Interviewer: The target is the bacterial protein Bll1572: MITREELYELVWSAPMIKVAEKFDVSGSYLARVCTALRVPRPERGYWAKLAVGKAPKRPALPEPQPGDPIVWSRTDEL

The starting antibody Fv, numbered sequentially along each chain, is: VH: QVQLVESGGGLVKPGGSLRLSCVSSGFTDDNFLLSWVRQAPGGGLEWVANIGTYTDLTYYVDSVKGRFTSSRDNTKNSLFLQLNSLRAEDTGIYYCTRFNIRGSNWGQGTLVTVSS VL: DVVLTQSPLSLPVILGQPASISCRSSQSLVNRNGDTLFNWFQQRPGQSPRRLIYKVSNRASGVPERFSGSGSGTDFTLEISRVEAEDVGIYYCMQFSFPPFTFGQGTKVEIK

Predicted starting complex, target first:
Amino acid sequence: MITREELYELVWSAPMIKVAEKFDVSGSYLARVCTALRVPRPERGYWAKLAVGKAPKRPALPEPQPGDPIVWSRTDEL
Amino acid sequence: QVQLVESGGGLVKPGGSLRLSCVSSGFTDDNFLLSWVRQAPGGGLEWVANIGTYTDLTYYVDSVKGRFTSSRDNTKNSLFLQLNSLRAEDTGIYYCTRFNIRGSNWGQGTLVTVSS
Amino acid sequence: DVVLTQSPLSLPVILGQPASISCRSSQSLVNRNGDTLFNWFQQRPGQSPRRLIYKVSNRASGVPERFSGSGSGTDFTLEISRVEAEDVGIYYCMQFSFPPFTFGQGTKVEIK
Repeated sequence: MITREELYELVWSAPMIKVAEKFDVSGSYLARVCTALRVPRPERGYWAKLAVGKAPKRPALPEPQPGDPIVWSRTDEL
Repeated sequence: QVQLVESGGGLVKPGGSLRLSCVSSGFTDDNFLLSWVRQAPGGGLEWVANIGTYTDLTYYVDSVKGRFTSSRDNTKNSLFLQLNSLRAEDTGIYYCTRFNIRGSNWGQGTLVTVSS
Repeated sequence: DVVLTQSPLSLPVILGQPASISCRSSQSLVNRNGDTLFNWFQQRPGQSPRRLIYKVSNRASGVPERFSGSGSGTDFTLEISRVEAEDVGIYYCMQFSFPPFTFGQGTKVEIK
């Protein structure tokens, strides 16, 4: 089980494919998890821009709205 | 089964410090959240802090922010909780625990007593 | 913060009789995925808490069938169909649908 806050730190620390490997899921599946948890994720090309000092500022993690899920677990059908 | 063993509790005066440790016998492949939960003398349970499974991200309840620091050493299968500026209301049994959707593992707890 | 209010706080019971504990949440615990991350814990005398029920009504591994959970939204119930001597202890509701994770104040179950 992982919180939306930890997922946010992970997806802004490494490419989605690398983060998805930690959970044994596809990058596209992890992107759906980010959407469900309202976790912003890097846009296409972010890592290339970061390597040359041109990456945009990472967005803040938004406050949860009422009813927003706050945890995700691969093994528990979430 | 995963076993958790807390240590480092004791008697301390207000304003004092303690370092709690939690040693795990191992982890499953299941995703889990590592946490500190305390129990007041009246029995009330309070979630205190969590440590990220994959990051050094830590969470604290407002009542302990700035006073408590939690950390993790994966090479030693250990959690730590540094308790600073202790107050009488921090008195209780401190558990380390592993949570997921379906279950939890708890240690036996370590007693912290803050008294003049 | 989500406040969980248990009733009763003290529950004297008779061996072999049913027992029931209520927990009310200050807000709905159903998230946008339709999940309700509401739990019941048992703490026997001198022991650590253990999970009895997860996701409102599912028994955790190794929990006897005499324990059942029910409810929805804001109102939840733990039932013990026939109380046994080993059921003495404190029972807590707990939620982690929304931050911070919170517990009810506990219900002490004692044999009359």

Designer: All structures and binding changes here are computed predictions, not observations.

Interviewer: Where does light proline 99 to histidine stand relative to the starting design?

Designer: Far ahead in predicted binding, so it becomes the incumbent. Either residue rests against target Ile70 from CDR-L3, so that contact doesn't explain the gain. Heavy Asn31 adds hydrogen bonds to target Ser73 and the Met1 backbone, while light Asn33 and Phe98 lose contacts. Removing proline's backbone constraint may let the interface settle differently.

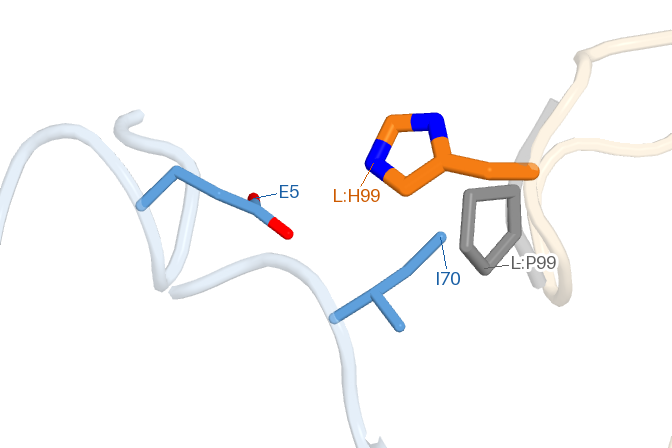
Light proline 99 to histidine near target Glu5 and Ile70, with the old side chain gray, the new one orange and target residues blue. Dashes in these pictures mark polar contacts in a single prediction; the text goes by what most predictions agree on, which may be fewer bonds.

Interviewer: Does light phenylalanine 96 to tryptophan improve or worsen binding?

Designer: It worsens predicted binding sharply. Both rings touch target Met1 and Val71, but heavy Asn31 loses its hydrogen bonds to Met1, with heavy Asp30 making a backbone bond there instead. The larger ring may displace the target's N-terminus.

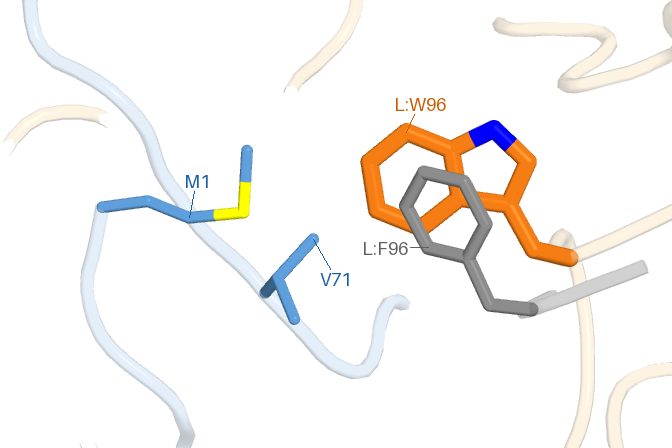
Light phenylalanine 96 to tryptophan, with target Met1 and Val71.

Interviewer: Does heavy tyrosine 54 to lysine compromise binding?

Designer: Yes, severely, in the prediction. The CDR-H2 tyrosine lies against target Glu6, Leu10, Lys22 and Phe23. Lysine keeps the backbone hydrogen bond to Glu6 but packs only against Leu10. A flexible, charged chain probably suits this largely nonpolar patch less than a ring does.

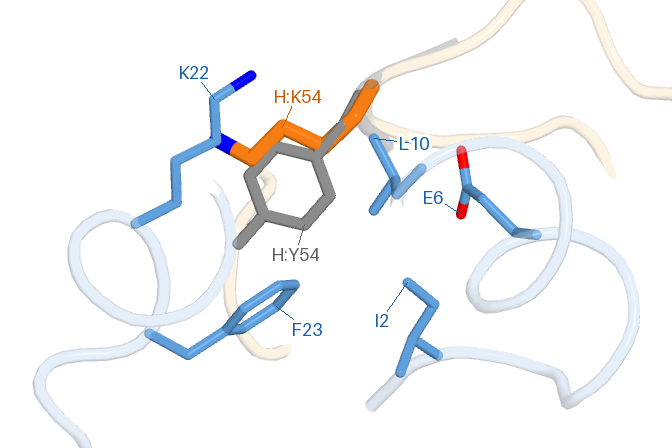
Heavy tyrosine 54 to lysine, with target Ile2, Glu6, Leu10, Lys22 and Phe23.

Interviewer: Is binding preserved with heavy asparagine 31 to aspartate, tyrosine 54 to phenylalanine and isoleucine 101 to threonine, plus light asparagine 31 to leucine?

Designer: Preserved and improved, by prediction, so all four carry forward. Heavy Asp31 keeps asparagine's bonds and adds one to the backbone of target Arg74, which also forms a salt bridge with heavy Asp29. Heavy Phe54 still covers target Leu10, Lys22 and Phe23. Heavy Thr101 trades packing against target Met1 for a hydrogen bond to Asp76. Light Leu31 settles against target Gly67 and Pro69, which asparagine only grazes. The credit can't be divided among them.

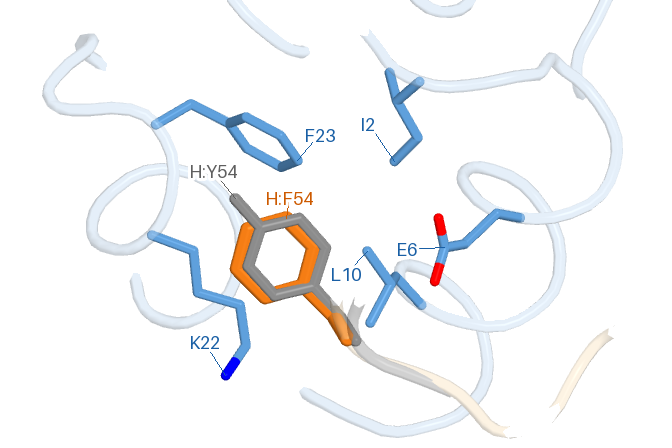
Heavy tyrosine 54 to phenylalanine, with target Ile2, Glu6, Leu10, Lys22 and Phe23.

Interviewer: Quick check on light phenylalanine 98 to tyrosine: gain, loss or wash?

Designer: A predicted gain, and the new incumbent. Phenylalanine only skims target Gly67 and Ile70, whereas tyrosine, with its added hydroxyl, hydrogen bonds to the Gly67 backbone. Heavy Arg102 also gains a salt bridge with target Asp76. Either could contribute.

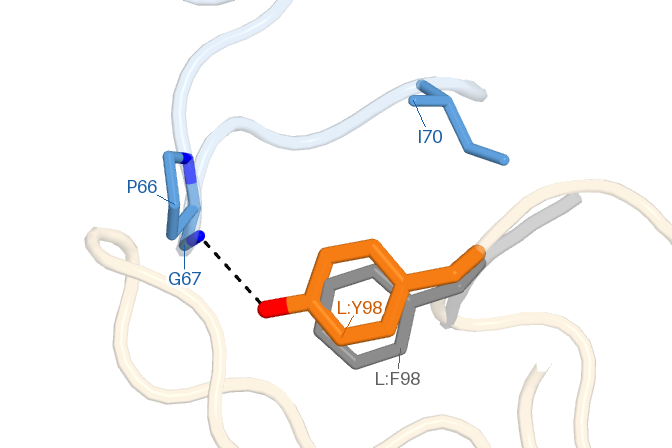
Light phenylalanine 98 to tyrosine, with target Pro66, Gly67 and Ile70.

Interviewer: Would I get a better binder by combining heavy arginine 102 to lysine with light asparagine 33 to isoleucine, phenylalanine 96 to tryptophan and serine 97 to isoleucine?

Designer: No, a worse one is expected. Heavy Lys102 loses the salt bridge to target Asp76, and light Trp96 keeps target Met1 but loses Val71. Light Ile33 adds contact with target Ala36, while light Ile97 stays peripheral, like the serine. Tryptophan is suspect because it hurts on its own, but the others may contribute.

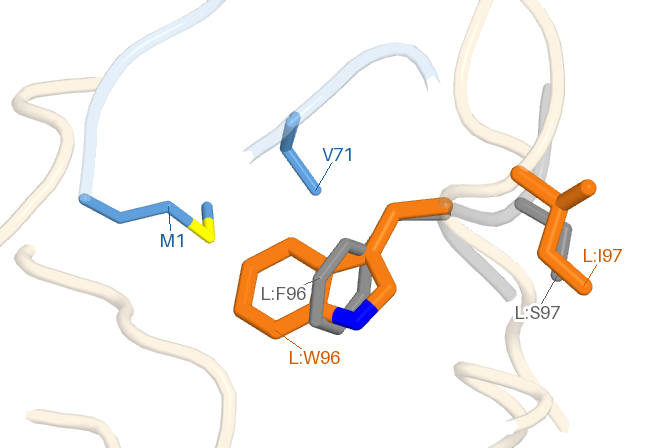
Light phenylalanine 96 to tryptophan and serine 97 to isoleucine, with target Met1 and Val71.

Interviewer: Where does light histidine 99 to glutamine stand against the incumbent?

Designer: About level in the prediction, so histidine stays. Glutamine leans on target Ile70 just as histidine does, suggesting the imidazole ring isn't essential.

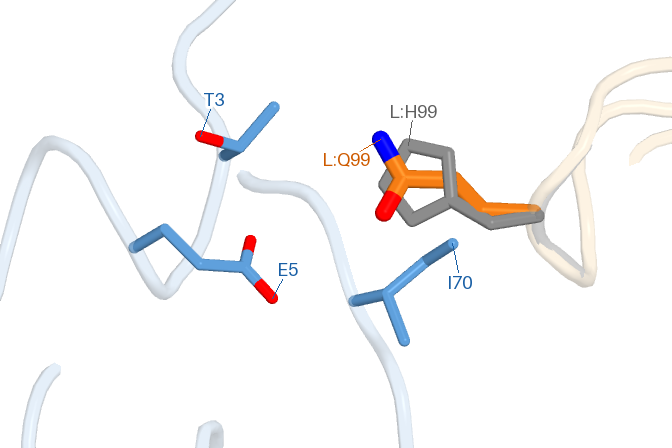
Light histidine 99 to glutamine, with target Thr3, Glu5 and Ile70.

Interviewer: Does heavy threonine 53 to serine improve or worsen binding?

Designer: Neither; it is predicted to be neutral, and threonine stays. This position bonds to target Glu6 through its backbone, which serine does equally well. Heavy Asp30 loses its salt bridge to target Arg74 at no evident cost.

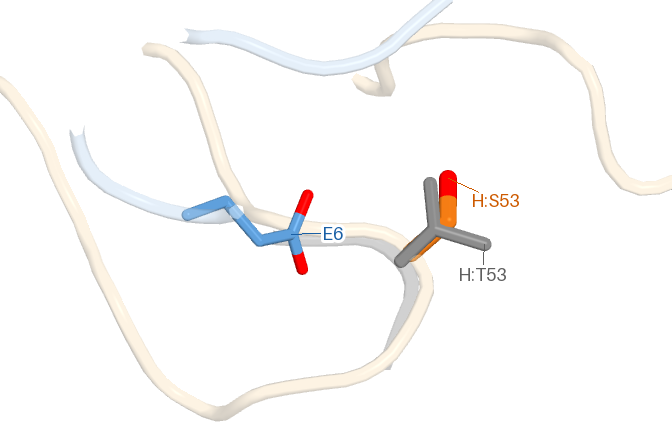
Heavy threonine 53 to serine, with target Glu6.

Interviewer: Is binding compromised by heavy aspartate 30 to glutamate and threonine 55 to glycine, with light serine 97 to arginine and tyrosine 98 to glutamate?

Designer: Yes, heavily, by prediction. No reliable bound arrangement emerges, so the new contacts are unknown. In the incumbent, heavy Asp30 pairs with target Arg74, light Tyr98 bonds to target Gly67, and light Ser97 is marginal. Heavy Thr55 hydrogen bonds to target Glu6 and packs against Leu10. Glycine necessarily gives up that side-chain grip, but no substitution can be singled out.

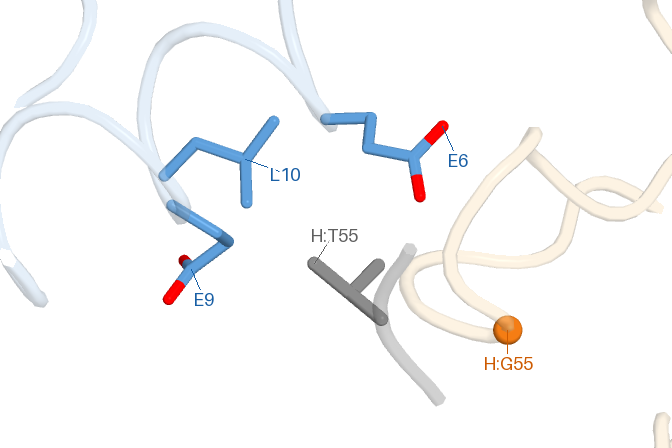
Heavy threonine 55 to glycine, overlaid on the incumbent's pose, with target Glu6, Glu9 and Leu10.

Interviewer: Is binding preserved with heavy aspartate 31 to arginine, phenylalanine 99 to isoleucine and arginine 102 to tryptophan, plus light leucine 31 to isoleucine?

Designer: No, predicted binding is greatly reduced. Heavy Arg31 retains only the backbone-to-backbone bond with target Met1, losing Ser73 and Arg74, perhaps through repulsion from that arginine. Heavy Ile99 hardly reaches Met1, where phenylalanine packs. Heavy Trp102 swaps the salt bridge with target Asp76 for a hydrogen bond to Thr75. Light Ile31 keeps leucine's contacts. Any of the losses could matter.

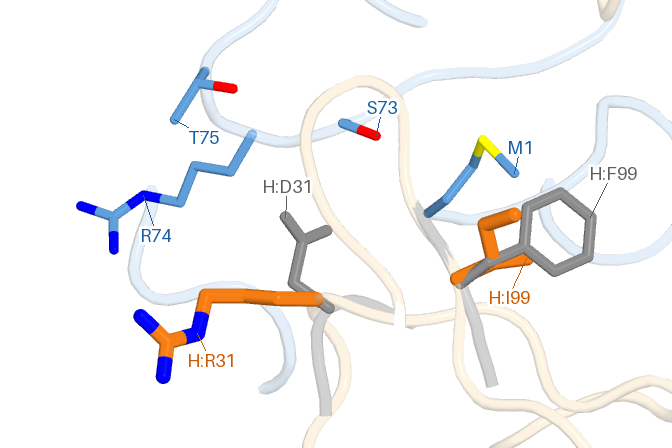
Heavy aspartate 31 to arginine and phenylalanine 99 to isoleucine, with target Met1, Ser73, Arg74 and Thr75.

Interviewer: Gain, loss or wash for heavy phenylalanines 32 and 54 to leucine, heavy phenylalanine 99 to isoleucine and light tyrosine 98 to phenylalanine?

Designer: A large predicted loss. Heavy Leu32 stays marginal and heavy Leu54 keeps the ring's partners, but heavy Ile99 again falls short of target Met1. Light Phe98 loses the bond to target Gly67, undoing an earlier gain. The salt bridges from heavy Asp29 and Asp30 to target Arg74 also disappear, so the damage may be shared.

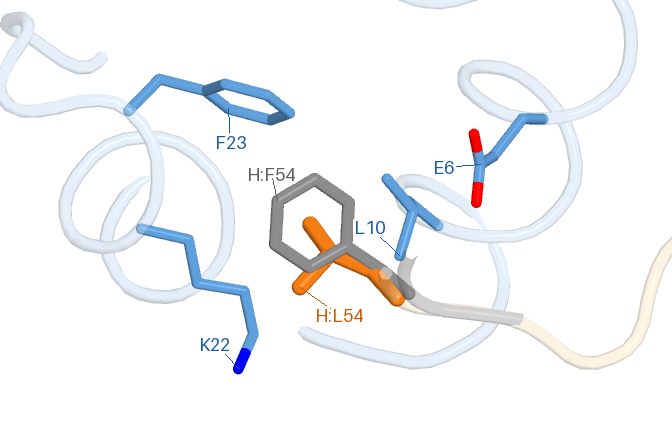
Heavy phenylalanine 54 to leucine, with target Glu6, Leu10, Lys22 and Phe23.

Interviewer: Would light tyrosine 98 to isoleucine give me a better binder?

Designer: No, an equivalent one by prediction, so tyrosine stays. Isoleucine loses the bond to target Gly67 and only brushes Ile70. That bond therefore seems dispensable, and the contacts don't explain why isoleucine matches tyrosine when phenylalanine doesn't.

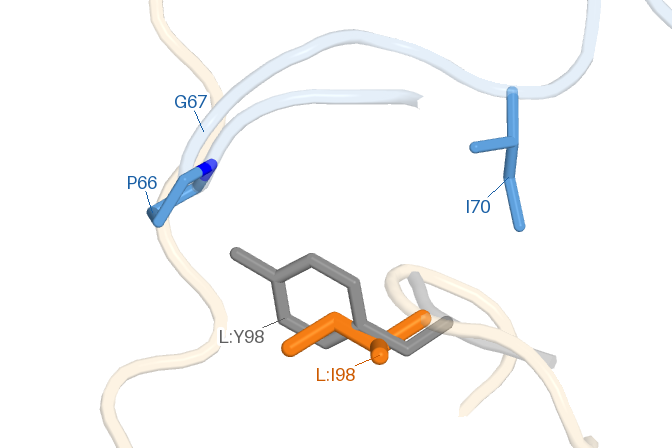
Light tyrosine 98 to isoleucine, with target Pro66, Gly67 and Ile70.

Interviewer: Where does light histidine 99 to leucine stand?

Designer: Level with the incumbent in predicted binding, and it isn't adopted. Leucine also sits against target Ile70. With three different side chains performing alike, the early gain probably comes from removing proline.

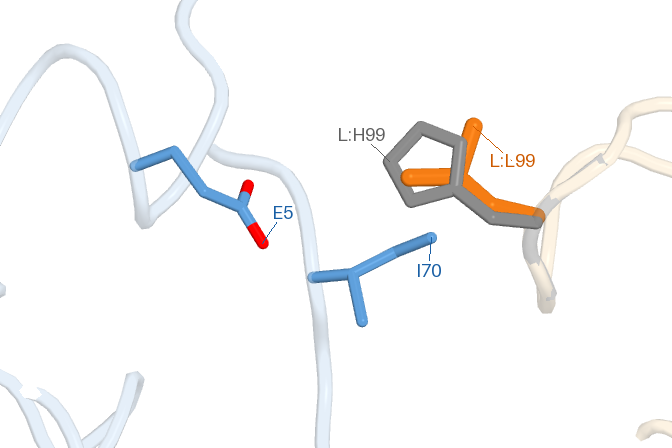
Light histidine 99 to leucine, with target Glu5 and Ile70.

Interviewer: Does heavy aspartate 29 to asparagine improve or worsen binding?

Designer: Neither, as modelled, so aspartate stays. Uncharged asparagine loses the salt bridge to target Arg74 and finds no lasting partner. Heavy Arg102 also loses its bridge to target Asp76. Neither pairing seems essential, perhaps because water competes for such charges.

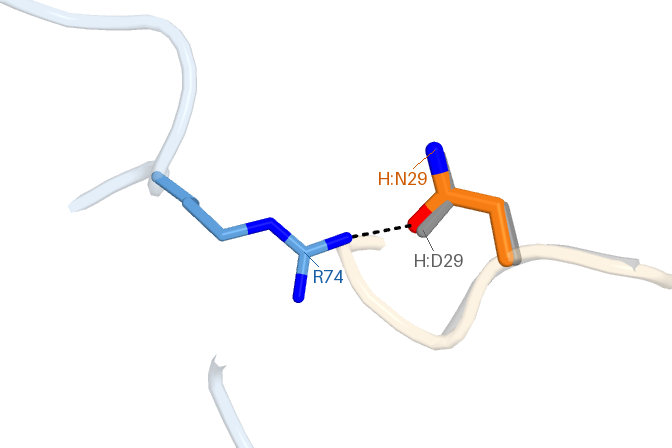
Heavy aspartate 29 to asparagine, with target Arg74.

Interviewer: Is binding compromised by heavy aspartate 30 to glutamine and phenylalanine 54 to arginine, with light leucine 31 to asparagine and phenylalanine 96 to valine?

Designer: Yes, the predicted drop is large. Heavy Gln30 loses the bridge to target Arg74. Heavy Arg54 keeps the ring's contacts but brings positive charge near target Lys22. Light Asn31 loses target Gly67, and the smaller light Val96 leaves target Met1 and barely reaches Val71. Poorer nonpolar packing is a plausible cause, though the effects can't be separated.

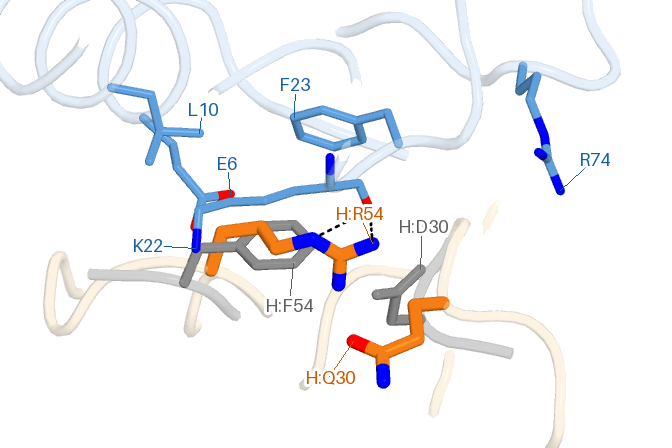
Heavy phenylalanine 54 to arginine and aspartate 30 to glutamine, with target Glu6, Leu10, Lys22, Phe23 and Arg74.

Interviewer: Which design comes out best overall?

Designer: The one carrying heavy Asp31, Phe54 and Thr101 with light Leu31, Tyr98 and His99. It is predicted to bind far better than the start, with a confidently modelled interface: VH: QVQLVESGGGLVKPGGSLRLSCVSSGFTDDDFLLSWVRQAPGGGLEWVANIGTFTDLTYYVDSVKGRFTSSRDNTKNSLFLQLNSLRAEDTGIYYCTRFNTRGSNWGQGTLVTVSS VL: DVVLTQSPLSLPVILGQPASISCRSSQSLVLRNGDTLFNWFQQRPGQSPRRLIYKVSNRASGVPERFSGSGSGTDFTLEISRVEAEDVGIYYCMQFSYHPFTFGQGTKVEIK

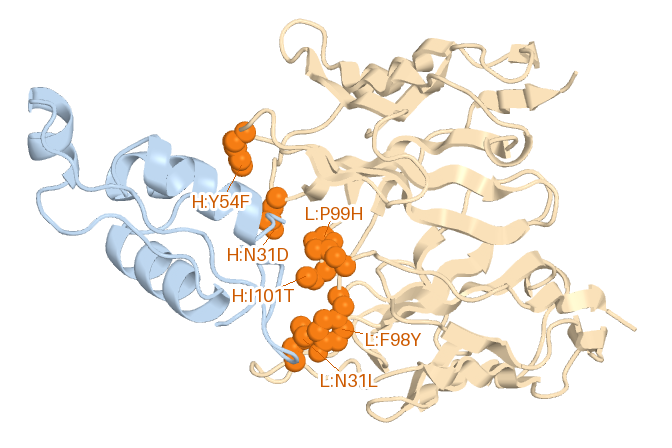
The final complex, with the target pale blue, the binder pale orange and side chains that differ from the start as orange spheres.

Interviewer: What does this target want from a binder?

Designer: The predictions favor phenylalanines at heavy 99 and light 96 around target Met1, and an aromatic ring at heavy 54 over target Leu10, Lys22 and Phe23. Beside that ring, heavy 53 and 55 hold target Glu6 through hydrogen bonds, with serine or threonine serving at 53.

The best design also has heavy Asp31 bonding to target Met1, Ser73 and Arg74, heavy Thr101 at target Asp76, and light Leu31 against target Gly67 and Pro69, though these are supported only as a group. Light 98 accepts tyrosine or isoleucine, light 99 accepts histidine, glutamine or leucine, and individual salt bridges appear expendable.

The clearest things to avoid are proline at light 99, tryptophan at light 96 and lysine at heavy 54. Arginine at heavy 31 or 54, glycine at heavy 55 and smaller side chains around target Met1 also look unfavorable, but only on the evidence of combined substitutions.